A leucine flanked by two glutamates on one face of a helix is the most distinctive residue of this site. The target is an integrase DNA-binding domain-containing protein from Sphingomonadales, possibly just one domain of it, and the binder is a nanobody.

Target sequence: MPLKELEVRYASRRSKDYKLGDGGGLYLLVRPTGSRLWRMKYRFDGKEKLLSFGRYPEVTLAEARLRRAEAKLALARGEDPGPRAAVL

Starting binder: QWQLVESGGGLVQAGGSLRLSCTASGFTFSDNTMGWYRQTAGNEREWVAFILRVGMADYADSVKGRFTISRDNAKNTVYLQMNSLKPEDTAVYYCAALQFYGAYLYKYWGQGTPVTVSS

In silico complex, binder last:
């Protein structure tokens, strides 16, 4: 099930890390410190890999989904989105 | 220097339409994701729409079906076609160029164009 904004906004810390999935490999990692971090799991060249998309609320749910879309387009072109710096 | 200039705002009656434009200079427009945000007095800027360099677009739920984002890479311009406008759409509309640099998102803003929708 895709996340709703309220679920992200009110995700509270627990004693251990936990994840809230948005689909397509995107999830919000909630740390015991209360930090909420955007991550994306993907596969490239047979390997499972991980991208970090920054911290909520500095990166909103809509902006994290945008980054996922960009990563999926790179994968569709046969490129690894992981080592790529932001386009200037 | 990067520069984004919005235009096309104004006063319109509810149910009407406006087309906003944002012209970019000082960078390679076709390599960038572009977006529109809006802001009402006393509130934070809220996302309205994104368009990727390949033309794929996404929208906030509040504007889906009424607003259309598009881009013309030859003119370094992104557009927001706003139809079936409601008084709640009243805001200053900002164009943004979005860049992810590692885990950081940088947003480069225009000066904004005010839109007022009268009842």
């Amino acid at each position: 099930m895709p996340l709703k904004e309220l679920e992200v906004r009110y995700a509270s810390r627990r004693s251990k890390d936990y994840k809230l999935g948005d689909g397509g490999g995107l999830y919000l990692l909630v740390r015991p410190t209360g930090s909420r971090l955007w991550r994306m799991k993907y596969r490239f060249d047979g390997k499972e890999k991980l991208l970090s998309f920054g911290r909520y609320p500095e990166v909103t749910l809509a902006e994290a989904r945008l980054r996922r879309a960009e990563a999926k387009l790179a994968l569709a072109r046969g490129e690894d989105p992981g080592p790529r710096a932001a386009v200037l | 220097q990067w520069q984004l200039v919005e235009s096309g705002g104004g006063l319109v009656q509810a149910g009407g339409s406006l087309r906003l434009s944002c012209t970019a200079s000082g960078f390679t427009f076709s390599d960038n994701t572009m977006g529109w945000y809006r802001q009402t007095a006393g509130n934070e800027r809220e996302w309205v729409a994104f368009i990727l360099r390949v033309g794929m677009a996404d929208y906030a739920d509040s504007v889906k079906g009424r607003f259309t984002i598009s881009r013309d890479n030859a003119k370094n311009t992104v557009y927001l076609q706003m139809n079936s406008l409601k008084p709640e759409d009243t805001a200053v509309y900002y164009c943004a160029a979005l860049q992810f640099y590692g885990a950081y998102l940088y947003k480069y803003w225009g000066q904004g164009t005010p839109v007022t929708v009268s009842s």

All structures and outcomes here come from computation, and none has been confirmed by experiment. Numbering is sequential along each chain, with no antibody scheme, and residues belong to the binder unless marked as the target's. Each round makes swaps in the incumbent, the best design so far.

At the start, T33, F50, L52 and F100 surround that leucine, target L66. T33 hydrogen-bonds to target E70, while target E63 takes a hydrogen bond from Y37 and a salt bridge from K107.

## Round 1

How do V54->E, G102->Y, A103->H and L105->N rate as a change to binding?

Result: Harmful, by prediction, so the starting design stays. E54 gains a salt bridge to target R77, and N105 hydrogen-bonds to target E63. However, Y102 finds no steady partner, and H103 only grazes target S52, where alanine sat snugly. The new polar contacts may not repay the cost of shedding water.

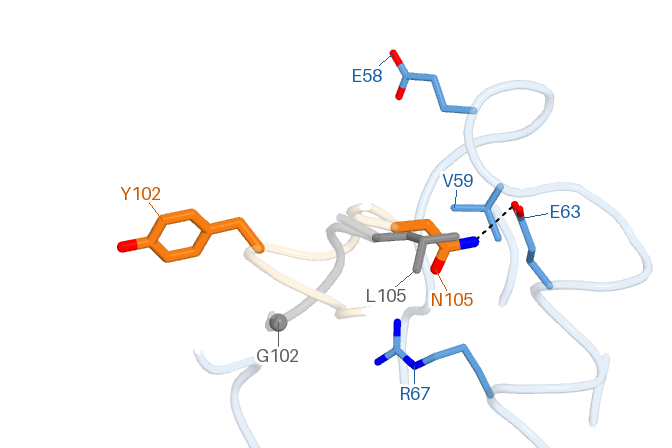
G102->Y and L105->N near target E58, V59, E63 and R67, with old side chains gray, new ones orange and target residues blue. Throughout, dashed lines are the polar contacts of just the one model drawn; the discussion ignores those that don't recur across predictions.

## Round 2

Do F100->W and A103->S favour binding or disfavour it?

Result: They favour it in the model, and both carry forward. In CDR3, F100 lay against target L66 and R67, whereas W100 spans target F53, V59 and R67. S103 keeps alanine's contact with target S52. The larger ring's reach into a hydrophobic patch plausibly helps, though neither swap is tested alone.

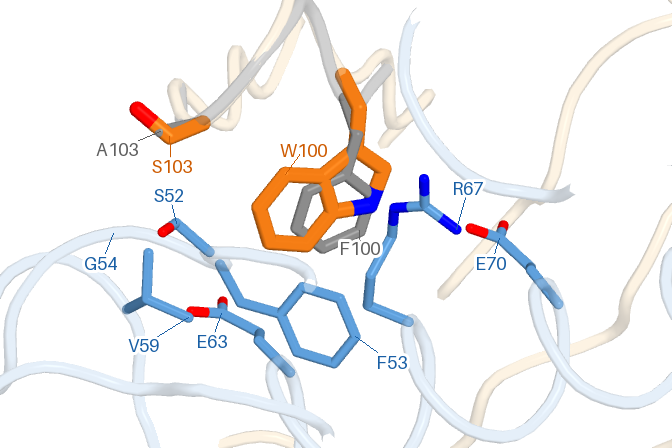
F100->W and A103->S beside target S52, F53, V59 and R67.

## Round 3

Is binding impaired by F50->V, V54->Y, L98->M and L105->K?

Result: Yes, predicted binding is severely impaired. The variant cannot be placed reliably, so its contacts are unknown. F50 in CDR2 had covered target A62, E63 and L66, and valine may be too small for that job.

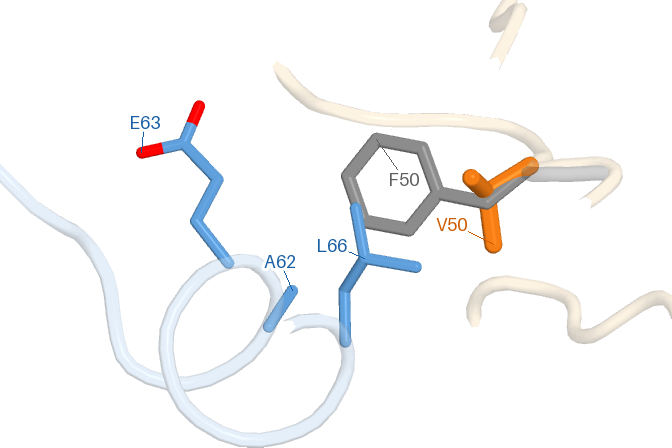
F50->V, laid onto the incumbent's pose, with target A62, E63 and L66.

## Round 4

Is a variant with V54->E, M56->I, S103->Y and L105->Y at least as good as the incumbent?

Result: No, it is predicted to fall far short. No dependable arrangement emerges. S103 and L105 had rested on target S52 and E63 respectively, and two tyrosines might crowd that area, although the CDR2 swaps could also contribute.

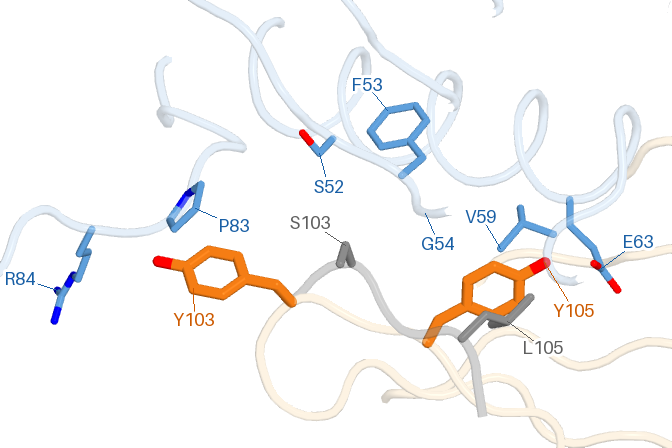
S103->Y and L105->Y, overlaid on the incumbent's pose, near target S52, F53, V59 and E63.

## Round 5

What rating do L52->M and S103->Q earn for their effect on binding?

Result: Beneficial, as computed, and both join the incumbent. In CDR2, flexible M52 keeps leucine's contacts with target L66, A69 and E70 but gives up target L73. Q103 stays on target S52 and adds a backbone-to-backbone hydrogen bond with target G54. That bond may help, though it does not use glutamine's side chain.

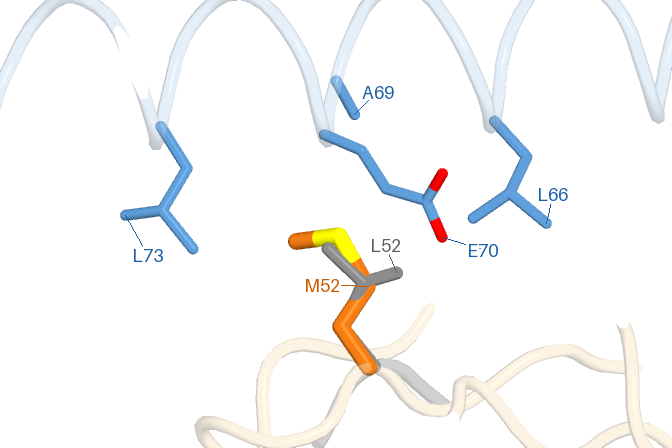
L52->M against target L66, A69, E70 and L73.

## Round 6

Do T33->R and M52->F work for binding or against it?

Result: Strongly against it, the model predicts. The complex is too uncertain to read. T33 in CDR1 had touched target L66 and hydrogen-bonded to target E70. Arginine complements that glutamate's charge but may be too long, especially with a rigid ring replacing M52 on the same patch.

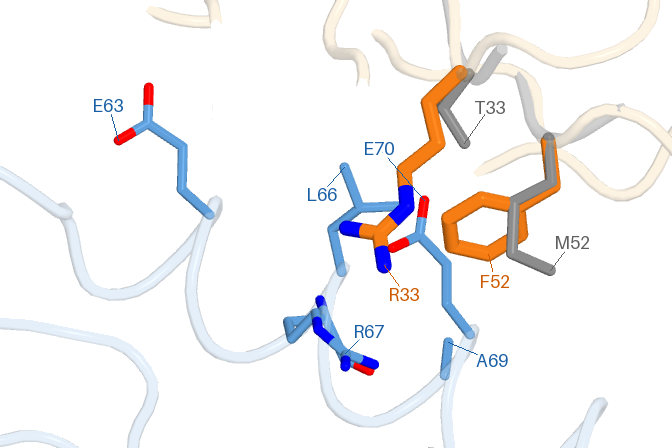
M52->F and T33->R, set on the incumbent's pose, near target L66, A69 and E70.

## Round 7

Does binding suffer with F50->L, M52->K, V54->Q and W100->F?

Result: Yes, it is expected to suffer greatly. No trustworthy pose results. Two interface aromatics shrink, while the nonpolar residues facing target L66, A69 and L73 turn charged or polar. Lost hydrophobic contact is a reasonable guess, but no single swap can be blamed.

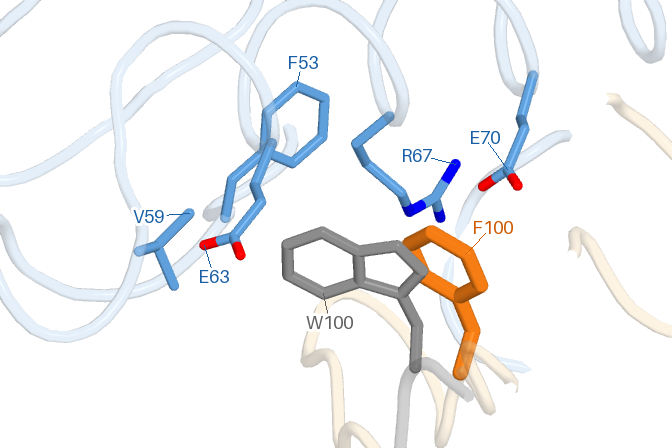
W100->F, laid onto the incumbent's pose, with target F53, V59 and R67.

## Round 8

With the incumbent as the bar, does a variant carrying F50->Y and L105->V clear it?

Result: No, predicted binding falls well below it. Y50 keeps target L66 but loses target A62 and E63, and the shorter V105 merely brushes target E63. W100 also comes off target F53. There may be no room for tyrosine's hydroxyl, though the smaller residue at 105 could loosen the fit too.

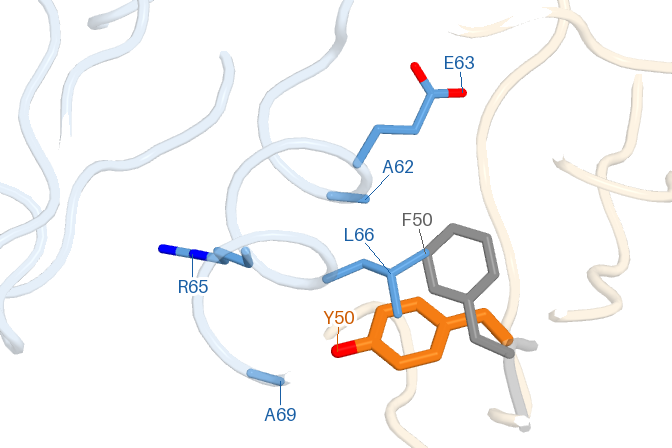
F50->Y beside target A62, E63 and L66.

## Round 9

How would you rate F50->H and L98->Y for binding?

Result: Harmful, the prediction says. Y98 settles against target L66, which leucine only skimmed, and Q103 gains packing with target G54. Yet H50 loses target A62 and E63, and W100 loses target F53. These losses echo round 8, suggesting that a more polar ring suits position 50 poorly.

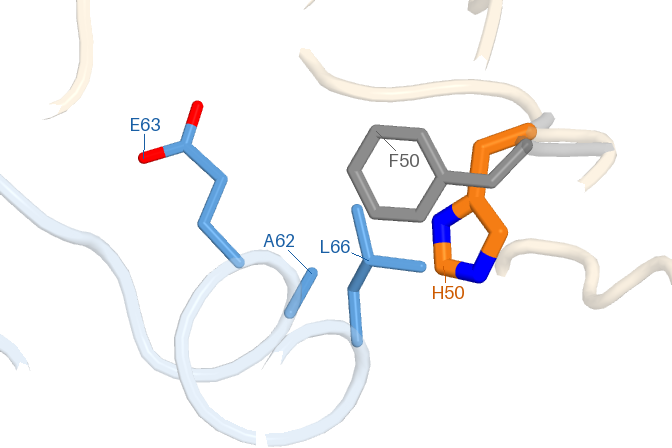
F50->H beside target A62, E63 and L66.

## Round 10

Is binding favoured or disfavoured by V54->Y and W100->E?

Result: Heavily disfavoured in the model. The binder finds no convincing placement. Glutamate could in principle pair with target R67, but it cannot replace tryptophan's broad surface against target F53 and V59. Tyrosine may also disturb the contact V54 made with target L73.

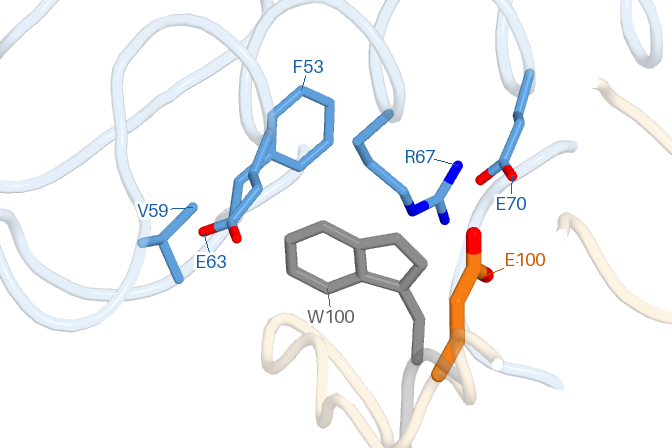
W100->E, overlaid on the incumbent's pose, near target F53, V59 and R67.

## Round 11

Do M52->Q and Q103->Y impair binding?

Result: Yes, the computed loss is large. Q52 retains target L66 but lets go of target A69 and E70, perhaps because an amide suits this surface less than methionine's nonpolar chain. Y103 still meets target S52, but the backbone bond to target G54 disappears.

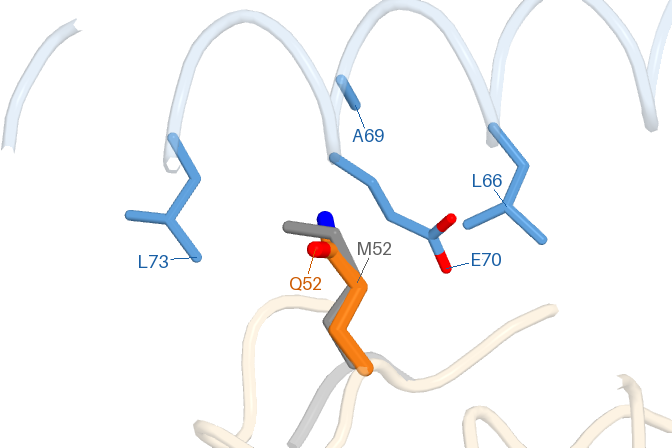
M52->Q with target L66, A69, E70 and L73.

## Round 12

Does a variant with M56->I, D58->Y, Q103->S and Y106->I at least match the incumbent?

Result: Yes, it is predicted to surpass it, and all four swaps carry forward. Y58 in CDR2 reaches target A69, where aspartate had no stable contact. S103 keeps target S52 and the backbone bond to target G54 while adding target F53. Positions 56 and 106 make no lasting contact before or after, so the added packing at 58 and 103 is the likelier explanation.

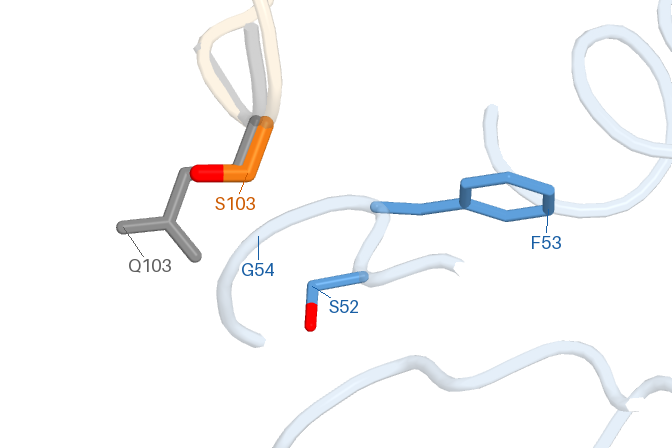
Q103->S beside target S52, F53 and G54.

## Round 13

How do M52->R and V54->Q rate as a modification to binding?

Result: Very harmful, by prediction. In this incumbent M52 touches target A69, E70 and L73, whereas R52 meets only target L66. Q54 hardly reaches valine's partner, target L73. The binder shifts, breaking the bond from T33 to target E70 and pulling Y58 off target A69 and S103 off target F53. This stretch of helix seems to prefer nonpolar partners despite its glutamate.

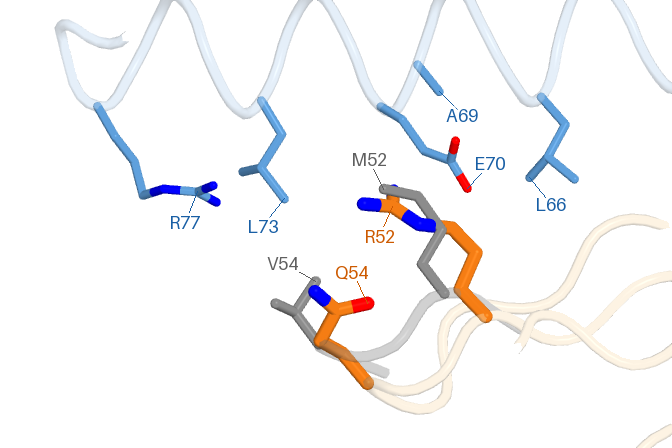
M52->R and V54->Q along target L66, A69, E70, L73 and R77.

## Round 14

Do M52->L, Y58->D, W100->F and S103->A favour binding or disfavour it?

Result: They sharply disfavour modelled binding. All four restore starting residues. L52 still lies on the helix, but D58 loses target A69, F100 loses target F53 and V59, and A103 loses target F53 and the bond to target G54. This supports the value of those contacts as a group.

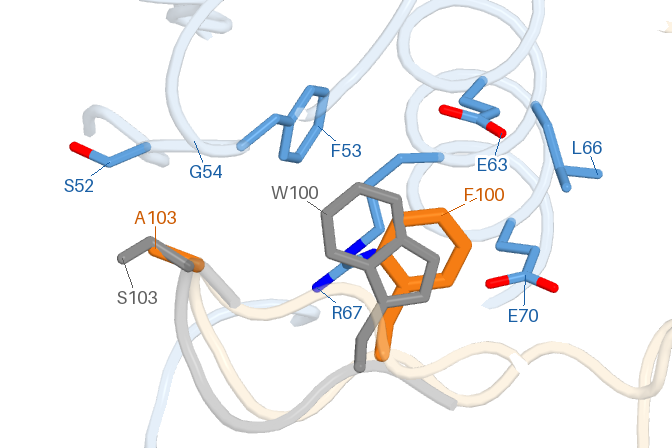
W100->F and S103->A near target S52, F53, G54, L66 and R67.

## Round 15

Is binding weakened by S103->I and L105->W?

Result: Yes, greatly, according to the prediction. W105 extends leucine's contact with target E63 to target L66 and R67. Meanwhile I103 loses serine's hold on target S52, F53 and G54, W100 leaves target V59, and K107 no longer packs against target E63. The added bulk appears to displace useful neighbours.

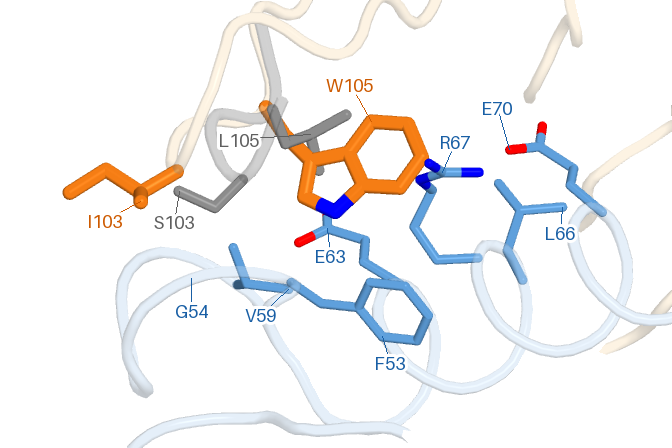
L105->W and S103->I with target F53, G54, V59, E63, L66 and R67.

## Round 16

Does a variant with F50->D and S103->P meet the incumbent's standard?

Result: No, it is expected to miss by a wide margin. No reliable complex is available to inspect. Aspartate would replace the F50 ring with a negative charge near target E63. Proline restricts the backbone and lacks an amide hydrogen, which might cost the bond to target G54.

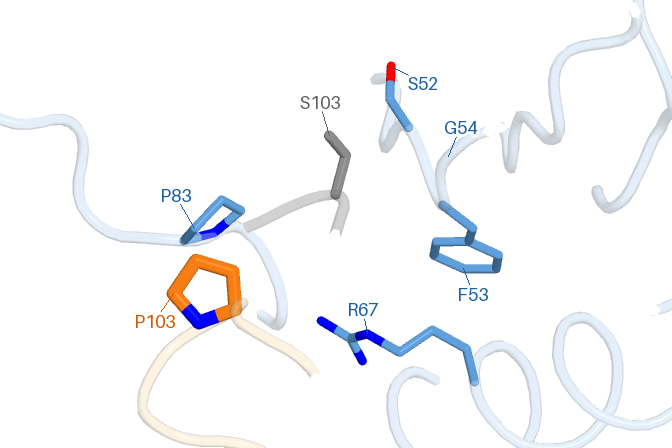
S103->P, set on the incumbent's pose, beside target S52, F53 and G54.

## Round 17

What rating do T33->Y and W100->Q deserve for binding?

Result: Very harmful, as computed. The binder's position is left uncertain. Glutamine probably cannot cover target F53, V59 and R67 as tryptophan does, and tyrosine adds bulk where compact T33 met target L66 and E70.

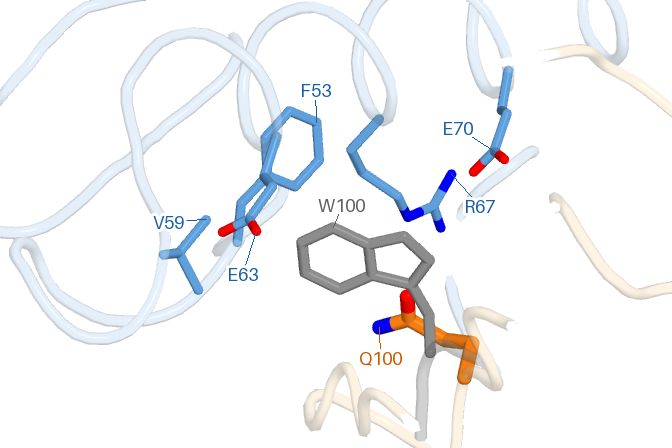
W100->Q, laid onto the incumbent's pose, near target F53, V59 and R67.

## Round 18

Do V54->L and K107->Y help binding or hinder it?

Result: They hinder it badly in the model. No credible pose is found. Tyrosine cannot make the salt bridge from K107 to target E63, a likely cost, though a larger side chain against target L73 cannot be ruled out as a cause.

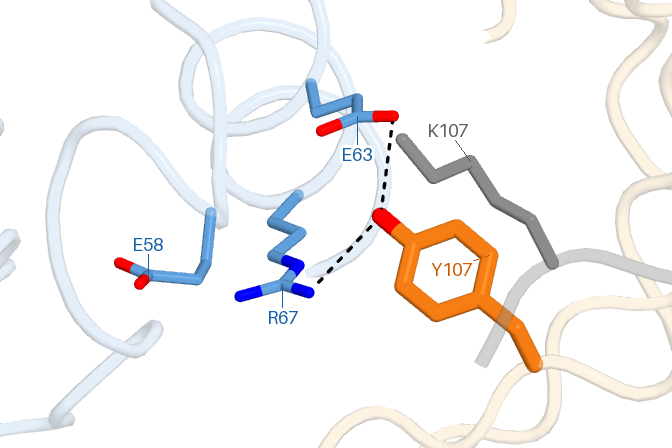
K107->Y, overlaid on the incumbent's pose, with target E58, E63 and R67.

## Round 19

Is binding impaired by T33->Y and G102->D?

Result: Yes, predicted binding drops steeply. Y33 preserves the contact with target L66 and the hydrogen bond to target E70, and D102, like glycine, only grazes the target. Those contacts do not explain the drop. Elsewhere V54 loses target L73 and S103 loses target F53, hinting that extra bulk or lost glycine flexibility unsettles the loops.

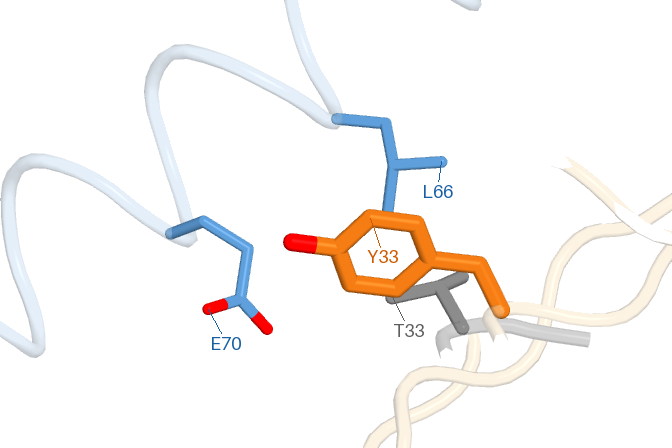
T33->Y beside target L66 and E70.

## What the target wants

The best design is the one from round 12, predicted to bind far better than the start, with moderate confidence in its interface. It carries L52->M, M56->I, D58->Y, F100->W, A103->S and Y106->I.

Final binder: QWQLVESGGGLVQAGGSLRLSCTASGFTFSDNTMGWYRQTAGNEREWVAFIMRVGIAYYADSVKGRFTISRDNAKNTVYLQMNSLKPEDTAVYYCAALQWYGSYLIKYWGQGTPVTVSS

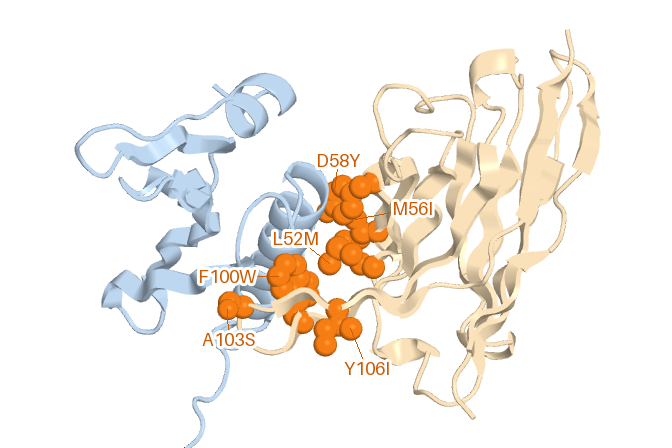
The whole final complex, with the target pale blue, the binder pale orange and side chains that differ from the start as orange spheres.

Along the target helix, the predictions favour largely nonpolar cover: phenylalanine at 50 over target A62, E63 and L66, methionine at 52 and valine at 54 by target L73, tyrosine at 58 on target A69, and framework W47 on target A62. The glutamates take polar partners, with compact T33 bonding to target E70, and Y37 and positively charged K107 to target E63, where L105 also rests. In CDR3, the favoured pairing is tryptophan at 100 across target F53, V59 and R67, and serine at 103 with its backbone bonded to target G54.

Because swaps always come in groups, each preference is an inference. With that caution, the predictions argue against smaller or more polar residues at 50 and 100, polar or charged ones at 52, bulk at 33, rings or isoleucine at 103, and giving up V54, L105 or the charge at 107.